Scientist: The target is an XRE family transcriptional regulator from Priestia: MLWQEKAKTKLGKFLHKYDIPQSELHKWTNKYVSQTMISRMCVEKEYTPTTDKVNAILKALRKYVDNDVTYEDFWM

The starting design is a minibinder of 83 residues: NQQMQRLQRQADRQLIRTVPYELPQLRRELARLRRAHARARAAARGPVGRLRVALLRQSVKITEYRIERRQEKQRRARQRQQQ

Structure prediction before any mutation:
């Protein structure tokens, strides 16, 4: 229930569906993208992350989830 | 846009060519992970065991995602080639 309210973006819904905690994604970026920033990316539909943060998230997802992940999967 | 359509057609041909070889590998990996997950669940004791079970479950779901994504891209690529 509460997680559904917090997972409003494509990224948030993806992490929930595939059991990827925000803290784990934080670690996958070598802590470059803070857990607070990842939370914003997951719950704030109007939040526009900077290019470097987006690229770090995509790099982490490509390494640990699927090398075929694209920007358009989450930010369109 | 002519360039975007050419790039899409090239990507579609690559997907149709490569996915049939990737899927069997992913399916074998999924089977190995499902067995490892089942063994870990049966043997789980304490917090370390629960963490191992959780990580294996995540790996299973991620591998399922990899398979589903490639199947969907292949289906869409094949549809575009049939127009």
């Amino acid at each position: 229930m509460l997680w559904q309210e917090k997972a409003k973006t494509k990224l948030g819904k993806f992490l929930h569906k595939y059991d990827i905690p925000q803290s784990e994604l934080h670690k996958w970026t070598n802590k470059y993208v803070s857990q607070t920033m990842i939370s914003r990316m997951c719950v704030e539909k109007e939040y526009t992350p900077t290019t470097d943060k987006v690229n770090a998230i995509l790099k982490a997802l490509r390494k640990y989830v699927d090398n075929d992940v694209t920007y358009e999967d989450f930010w369109m | 846009n002519q360039q975007m359509q050419r790039l899409q057609r090239q990507a579609d041909r690559q997907l149709i060519r490569t996915v049939p070889y990737e899927l069997p590998q992913l399916r074998r990996e999924l089977a190995r992970l499902r067995r490892a997950h089942a063994r870990a669940r049966a043997a789980a004791r304490g917090p370390v065991g629960r963490l191992r079970v959780a990580l294996l479950r995540q790996s299973v779901k991620i591998t399922e995602y990899r398979i589903e994504r490639r199947q969907e891209k292949q289906r869409r690529a094949r549809q575009r080639q049939q127009q």

Where do they meet?

Colleague: The binder's second helix lies across a hydrophobic patch formed by target F14, Y18 and V65, with acidic residues on either side. Binder I62 and Y65 cover the patch. Binder R57, Q58 and K61 face the side with target D19 and E24, while binder R66, R69, R70 and K73 face target D66, D68 and D73. All structures and binding outcomes here are computed predictions, not measurements.

Scientist: What happens with the binder swaps I62R and R70Q together?

Colleague: Predicted binding is far weaker, and the candidate has no reliable placement on the target. In the starting design, I62 rests against target V65 and R70 forms a salt bridge with target D66. Adding charge at a hydrophobic contact and removing it from an ion pair could both hurt.

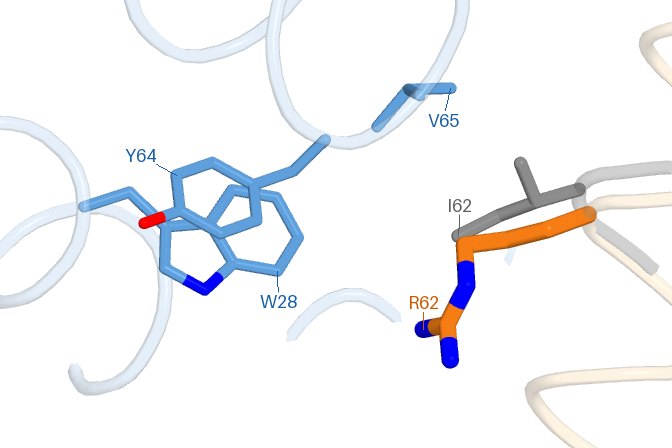
I62R near target W28, Y64 and V65, with the old side chain gray, the new one orange and target residues blue. These views use one predicted model apiece and draw its polar contacts as dashes; some don't hold up in repeat predictions, and the text doesn't count them.

Scientist: And Y65L?

Colleague: It is predicted to be severely damaging. The tyrosine lies against target F14, Y18, V65 and D66, and with leucine no convincing complex emerges. Leucine is hydrophobic too, but probably lacks the reach and flat face to cover this patch.

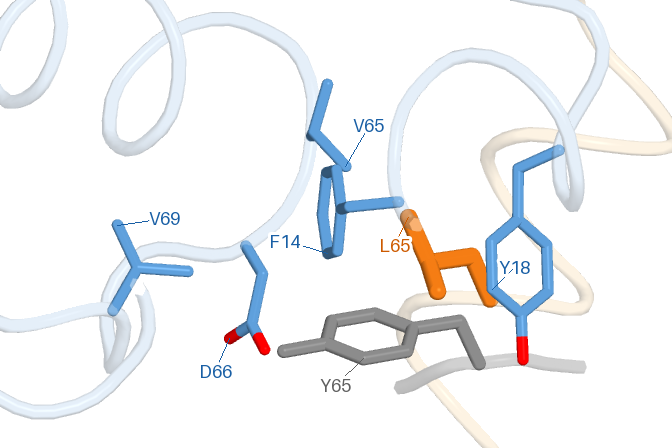
Y65L among target F14, Y18, V65, D66 and V69.

Scientist: What about Y65F?

Colleague: This swap is expected to enhance affinity, and the candidate becomes the incumbent, the design on which further swaps are made. Phenylalanine keeps the tyrosine's contacts and also reaches target V69, while binder K73 now nestles against target D68. Losing the hydroxyl may let the ring settle more closely into nonpolar surroundings.

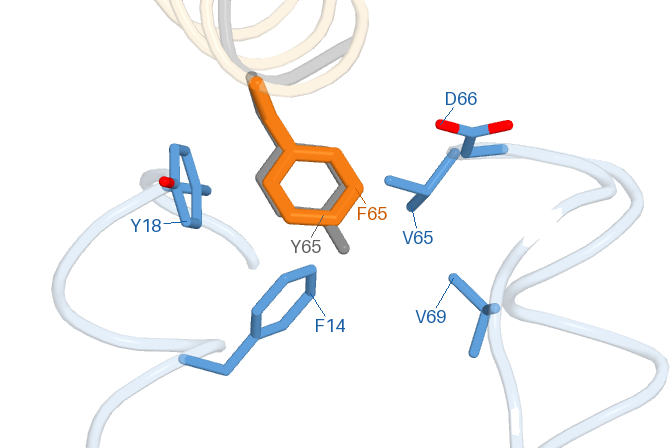
Y65F among target F14, Y18, V65, D66 and V69.

Scientist: With F65 in the binder, how does R66H fare?

Colleague: The modelled interaction gets much weaker. R66 hydrogen-bonds to the backbone of target V65 and leans on target D66. The histidine candidate cannot be placed with confidence, perhaps because its shorter side chain cannot reach that backbone.

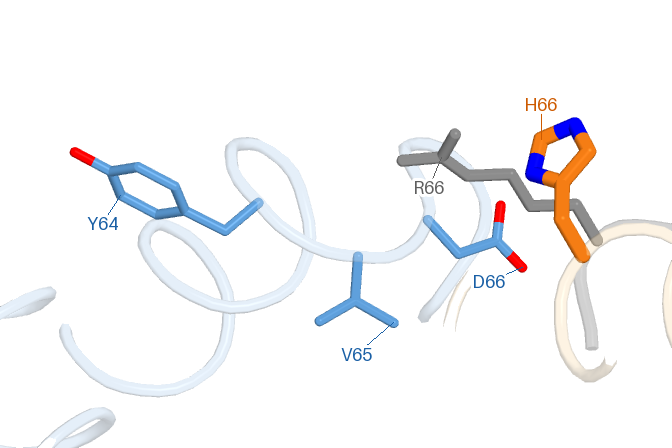
R66H beside target Y64, V65 and D66.

Scientist: What does R57A do?

Colleague: It is expected to reduce affinity sharply. Alanine cannot replace the arginine's salt bridge to target D19, and the binding mode becomes uncertain. That suggests this ion pair is an important anchor.

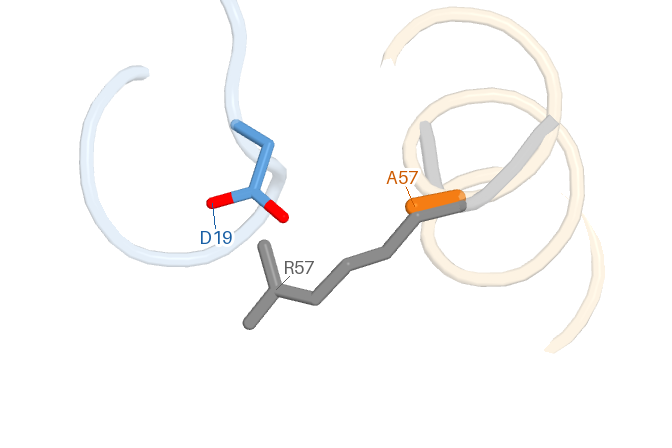
R57A near target D19, with the candidate laid onto the earlier design's pose.

Scientist: How about F65P with R70G?

Colleague: The pair is predicted to be highly deleterious, with no dependable pose. It removes both the ring covering the target's hydrophobic patch and the salt bridge to target D66. Proline and glycine also tend to destabilize helices, so the binding helix itself may suffer.

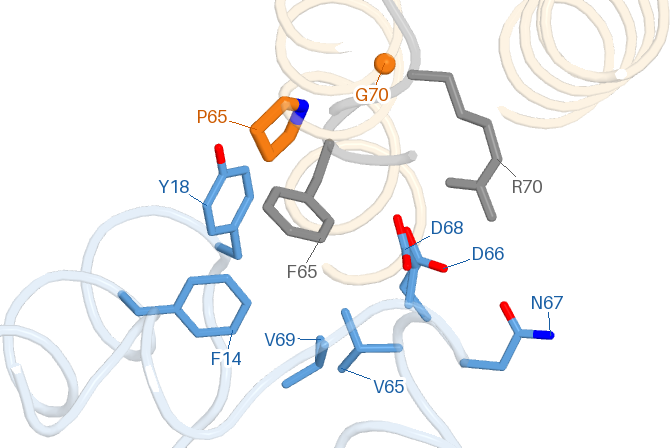
F65P and R70G overlaid on the earlier pose, near target F14, Y18, V65, D66 and V69.

Scientist: And L55A?

Colleague: It is predicted to be neutral, so the incumbent stays. L55 only grazes target E24, and alanine makes no lasting contact. There seems to be little here to lose.

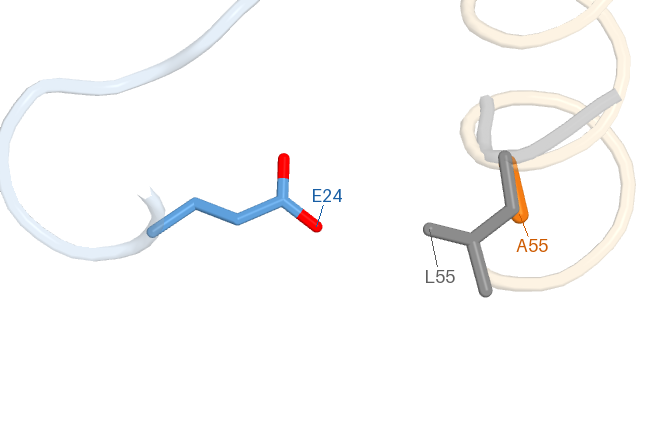
L55A beside target E24.

Scientist: What comes of I62Y plus K73N?

Colleague: Predicted binding is much weaker, and the pose is unresolved. Tyrosine may be too bulky where I62 meets target V65, while asparagine gives up the charge that K73 pairs with target D68. Either swap could be responsible.

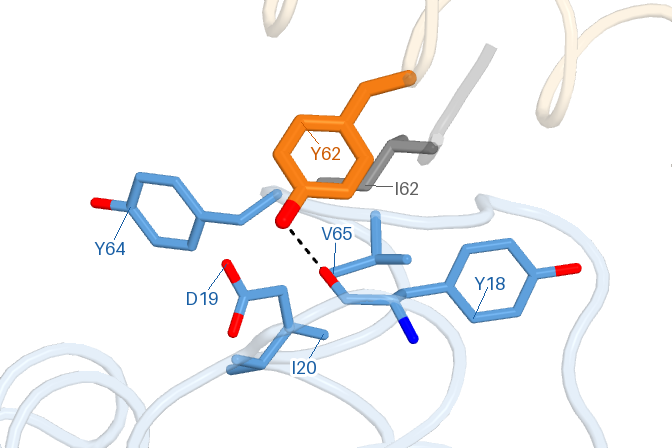
I62Y near target Y18, D19, I20, Y64 and V65.

Scientist: What about R66V?

Colleague: It is predicted to be very damaging, leaving no trustworthy arrangement of the chains. Valine's side chain cannot donate the arginine's hydrogen bond to the backbone of target V65. It also branches close to the main chain, which generally suits helices poorly.

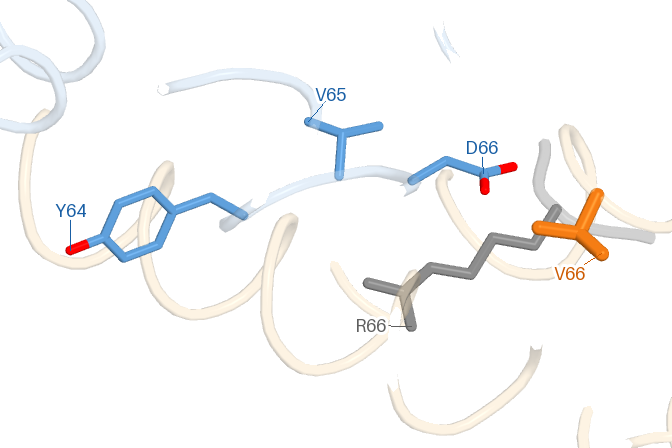
R66V superimposed on the earlier pose, beside target Y64, V65 and D66.

Scientist: And R66K together with R69E?

Colleague: The modelled interaction gets far weaker, with no clear binding mode. R69 forms salt bridges with target D68 and D73 and hydrogen-bonds to the D68 backbone, so glutamate there would probably be repelled. Lysine at binder position 66 keeps the charge, though perhaps not the bond to the target V65 backbone. Its own effect cannot be separated out.

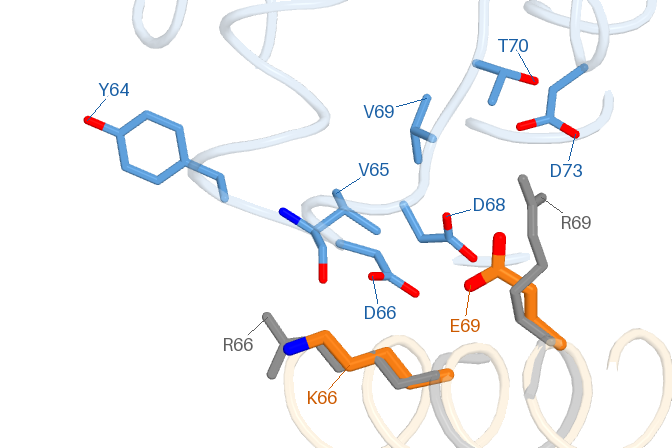
R66K and R69E laid onto the earlier pose, near target V65, D66, D68 and D73.

Scientist: How does R66M do?

Colleague: It is expected to reduce affinity greatly, and the candidate's position is uncertain. Methionine is long and flexible enough that it might still lie against target D66, but it has neither a charge nor a hydrogen-bond donor. Alongside histidine and valine, it suggests that this position needs arginine's polar tip as well as its length.

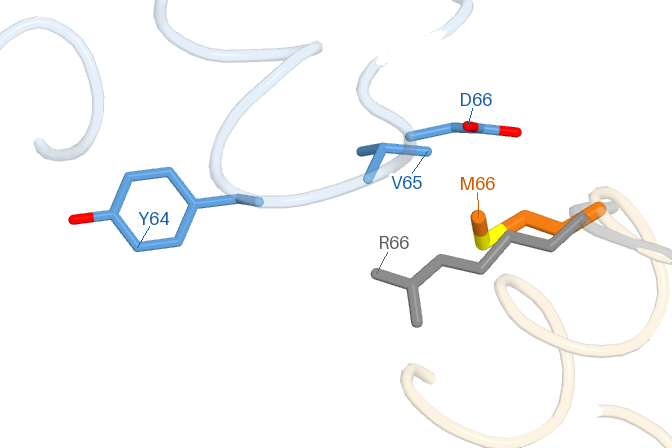
R66M overlaid on the earlier pose, beside target Y64, V65 and D66.

Scientist: What happens with R70K?

Colleague: Predicted binding is far weaker, even though the charge is preserved. R70 pairs with target D66, whereas the lysine candidate finds no settled pose. Arginine's longer reach and broad guanidinium group may be what this carboxylate requires.

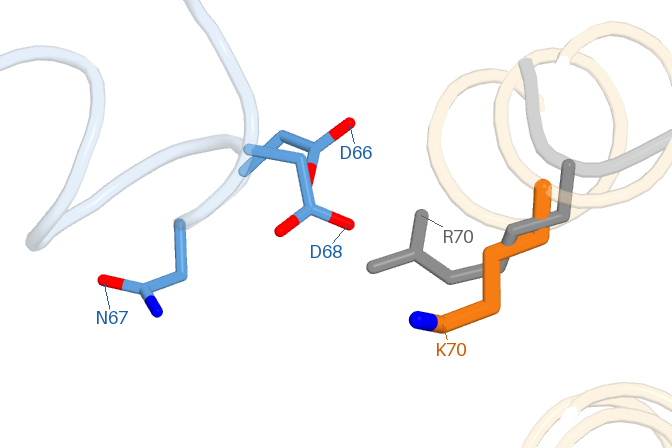
R70K near target D66, N67 and D68.

Scientist: And R57H with I62F?

Colleague: Together they are predicted to be strongly deleterious, with no reliable complex. Histidine is mostly uncharged and would be a poor substitute in the salt bridge to target D19. Phenylalanine may crowd the spot where isoleucine meets target V65, but the blame cannot be divided.

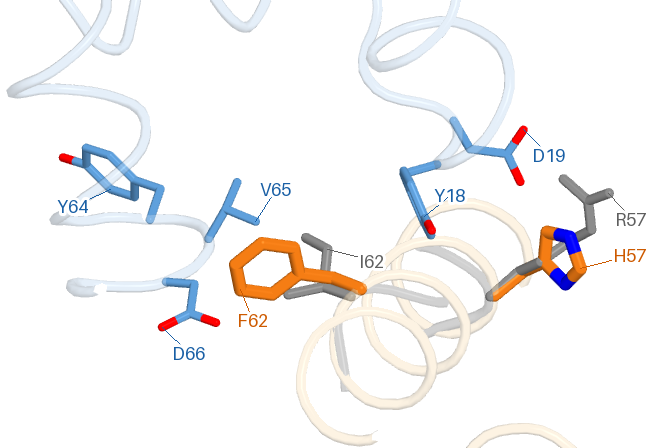
R57H and I62F superimposed on the earlier pose, near target Y18, D19, Y64, V65 and D66.

Scientist: What if R57H comes with F65Y?

Colleague: The modelled interaction again gets much weaker, and the placement is doubtful. F65Y restores the starting tyrosine, which lacks the contact with target V69 but does support a defined interface. That casts suspicion on losing the arginine at target D19, although R57H is not seen alone.

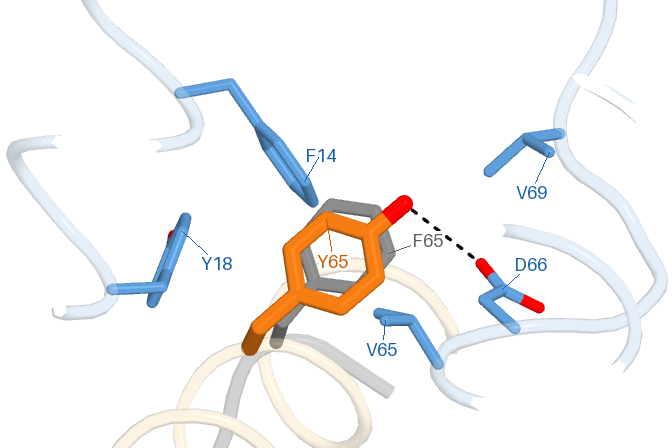
F65Y among target F14, Y18, V65, D66 and V69.

Scientist: How about R70M?

Colleague: It is predicted to be severely damaging and yields no convincing pose. Methionine cannot form the salt bridge with target D66. Taken with the lysine result, this implies that neither a long side chain nor a positive charge is enough to replace arginine.

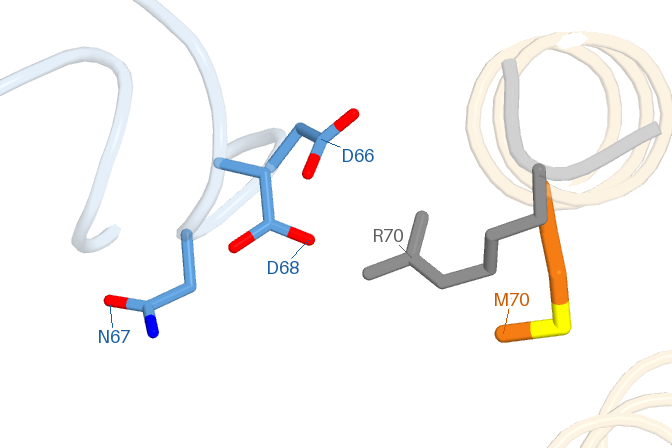
R70M near target D66, N67 and D68.

Scientist: What do R57E and Q58R do together?

Colleague: They are expected to reduce affinity steeply, leaving the binding mode undefined. R57E puts a negative charge where target D19 would likely repel it. Q58 hydrogen-bonds to the backbone of target D19 and to target E24, and arginine might not fit that geometry despite its suitable charge.

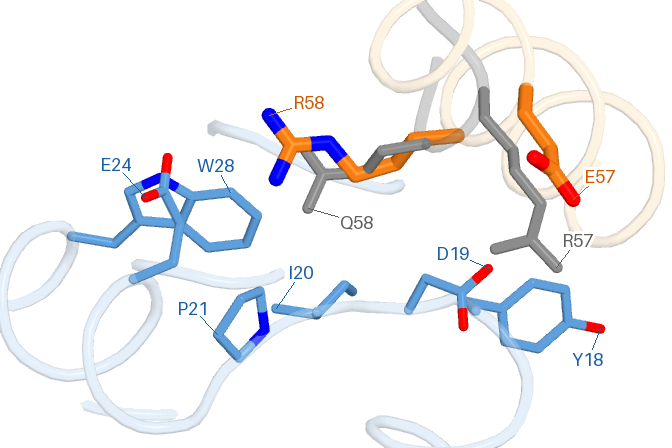
R57E and Q58R near target Y18, D19, I20, P21, E24 and W28.

Scientist: And Q8H with P20G, in the binder's first helix?

Colleague: The pair is predicted to be advantageous, and both swaps join F65 in the incumbent. Neither position holds a steady contact with the target before or after, so the contacts do not explain the gain. An effect on the binder's own fold is possible.

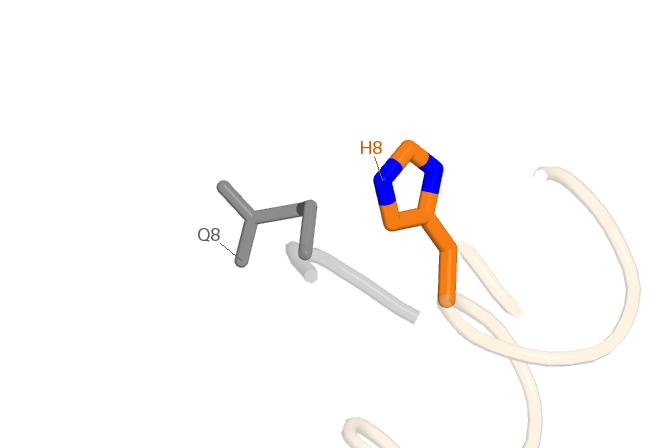
Q8H, with the old binder laid onto the new pose and no target residue close enough to draw.

Scientist: What about R9Q?

Colleague: It is predicted to be tolerated, with about the same binding, and is not carried forward. Neither arginine nor glutamine engages the target here, which may be why this positive charge is dispensable.

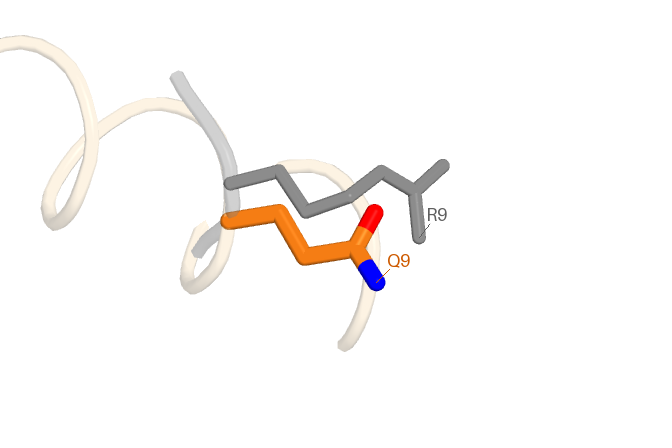
R9Q, with no target residue near enough to show.

Scientist: How does K61L fare?

Colleague: Predicted binding is stronger, and this candidate becomes the incumbent. K61 has a salt bridge to target D19 in the starting design, but by this stage it simply rests against target Y18 and D19. Leucine keeps those contacts. It plausibly offers the aromatic ring a better nonpolar surface without the cost of partly burying a charge.

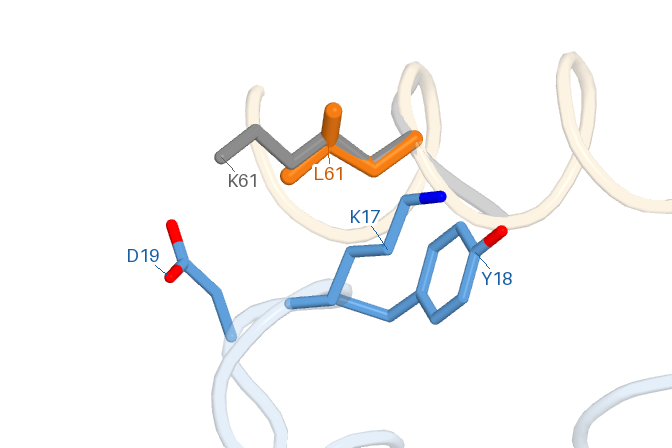
K61L beside target K17, Y18 and D19.

Scientist: Which design comes out best overall?

Colleague: The one carrying Q8H, P20G, K61L and Y65F. Its predicted binding is far stronger than the starting design's, and its interface is modelled with confidence, with binder R66 also hydrogen-bonding to the backbone of target Y64. Its sequence is: NQQMQRLHRQADRQLIRTVGYELPQLRRELARLRRAHARARAAARGPVGRLRVALLRQSVLITEFRIERRQEKQRRARQRQQQ

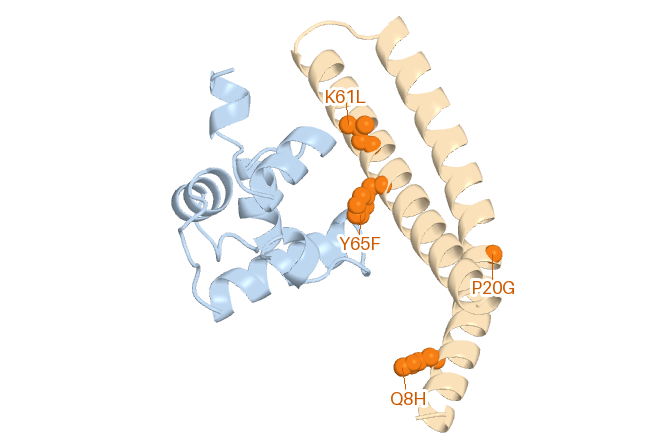
The whole final complex, with the target pale blue, the binder pale orange and side chains that differ from the start as orange spheres.

Scientist: So what does this target want from a binder?

Colleague: The predictions favor a helix with a hydrophobic center and positive flanks. In the center, they prefer phenylalanine to tyrosine or leucine at binder position 65, against target F14, Y18, V65 and V69, and leucine to lysine at 61, against target Y18. On the flanks, they favor arginine at 57 for target D19, at 66 for the backbone of target Y64 and V65, and at 70 for target D66.

Binder Q58 supplies hydrogen bonds, I62 a compact hydrophobic contact, and R69 and K73 positive partners for the acidic stretch around target D68. These look worth keeping, though the evidence is less direct because they change only in paired swaps. The predictions argue against replacing the interface arginines, even with lysine at 70, and against losing the ring at 65. More tentatively, they disfavor acidic residues facing the target's aspartates, bulky or charged residues at 62, and proline or glycine within the binding helix.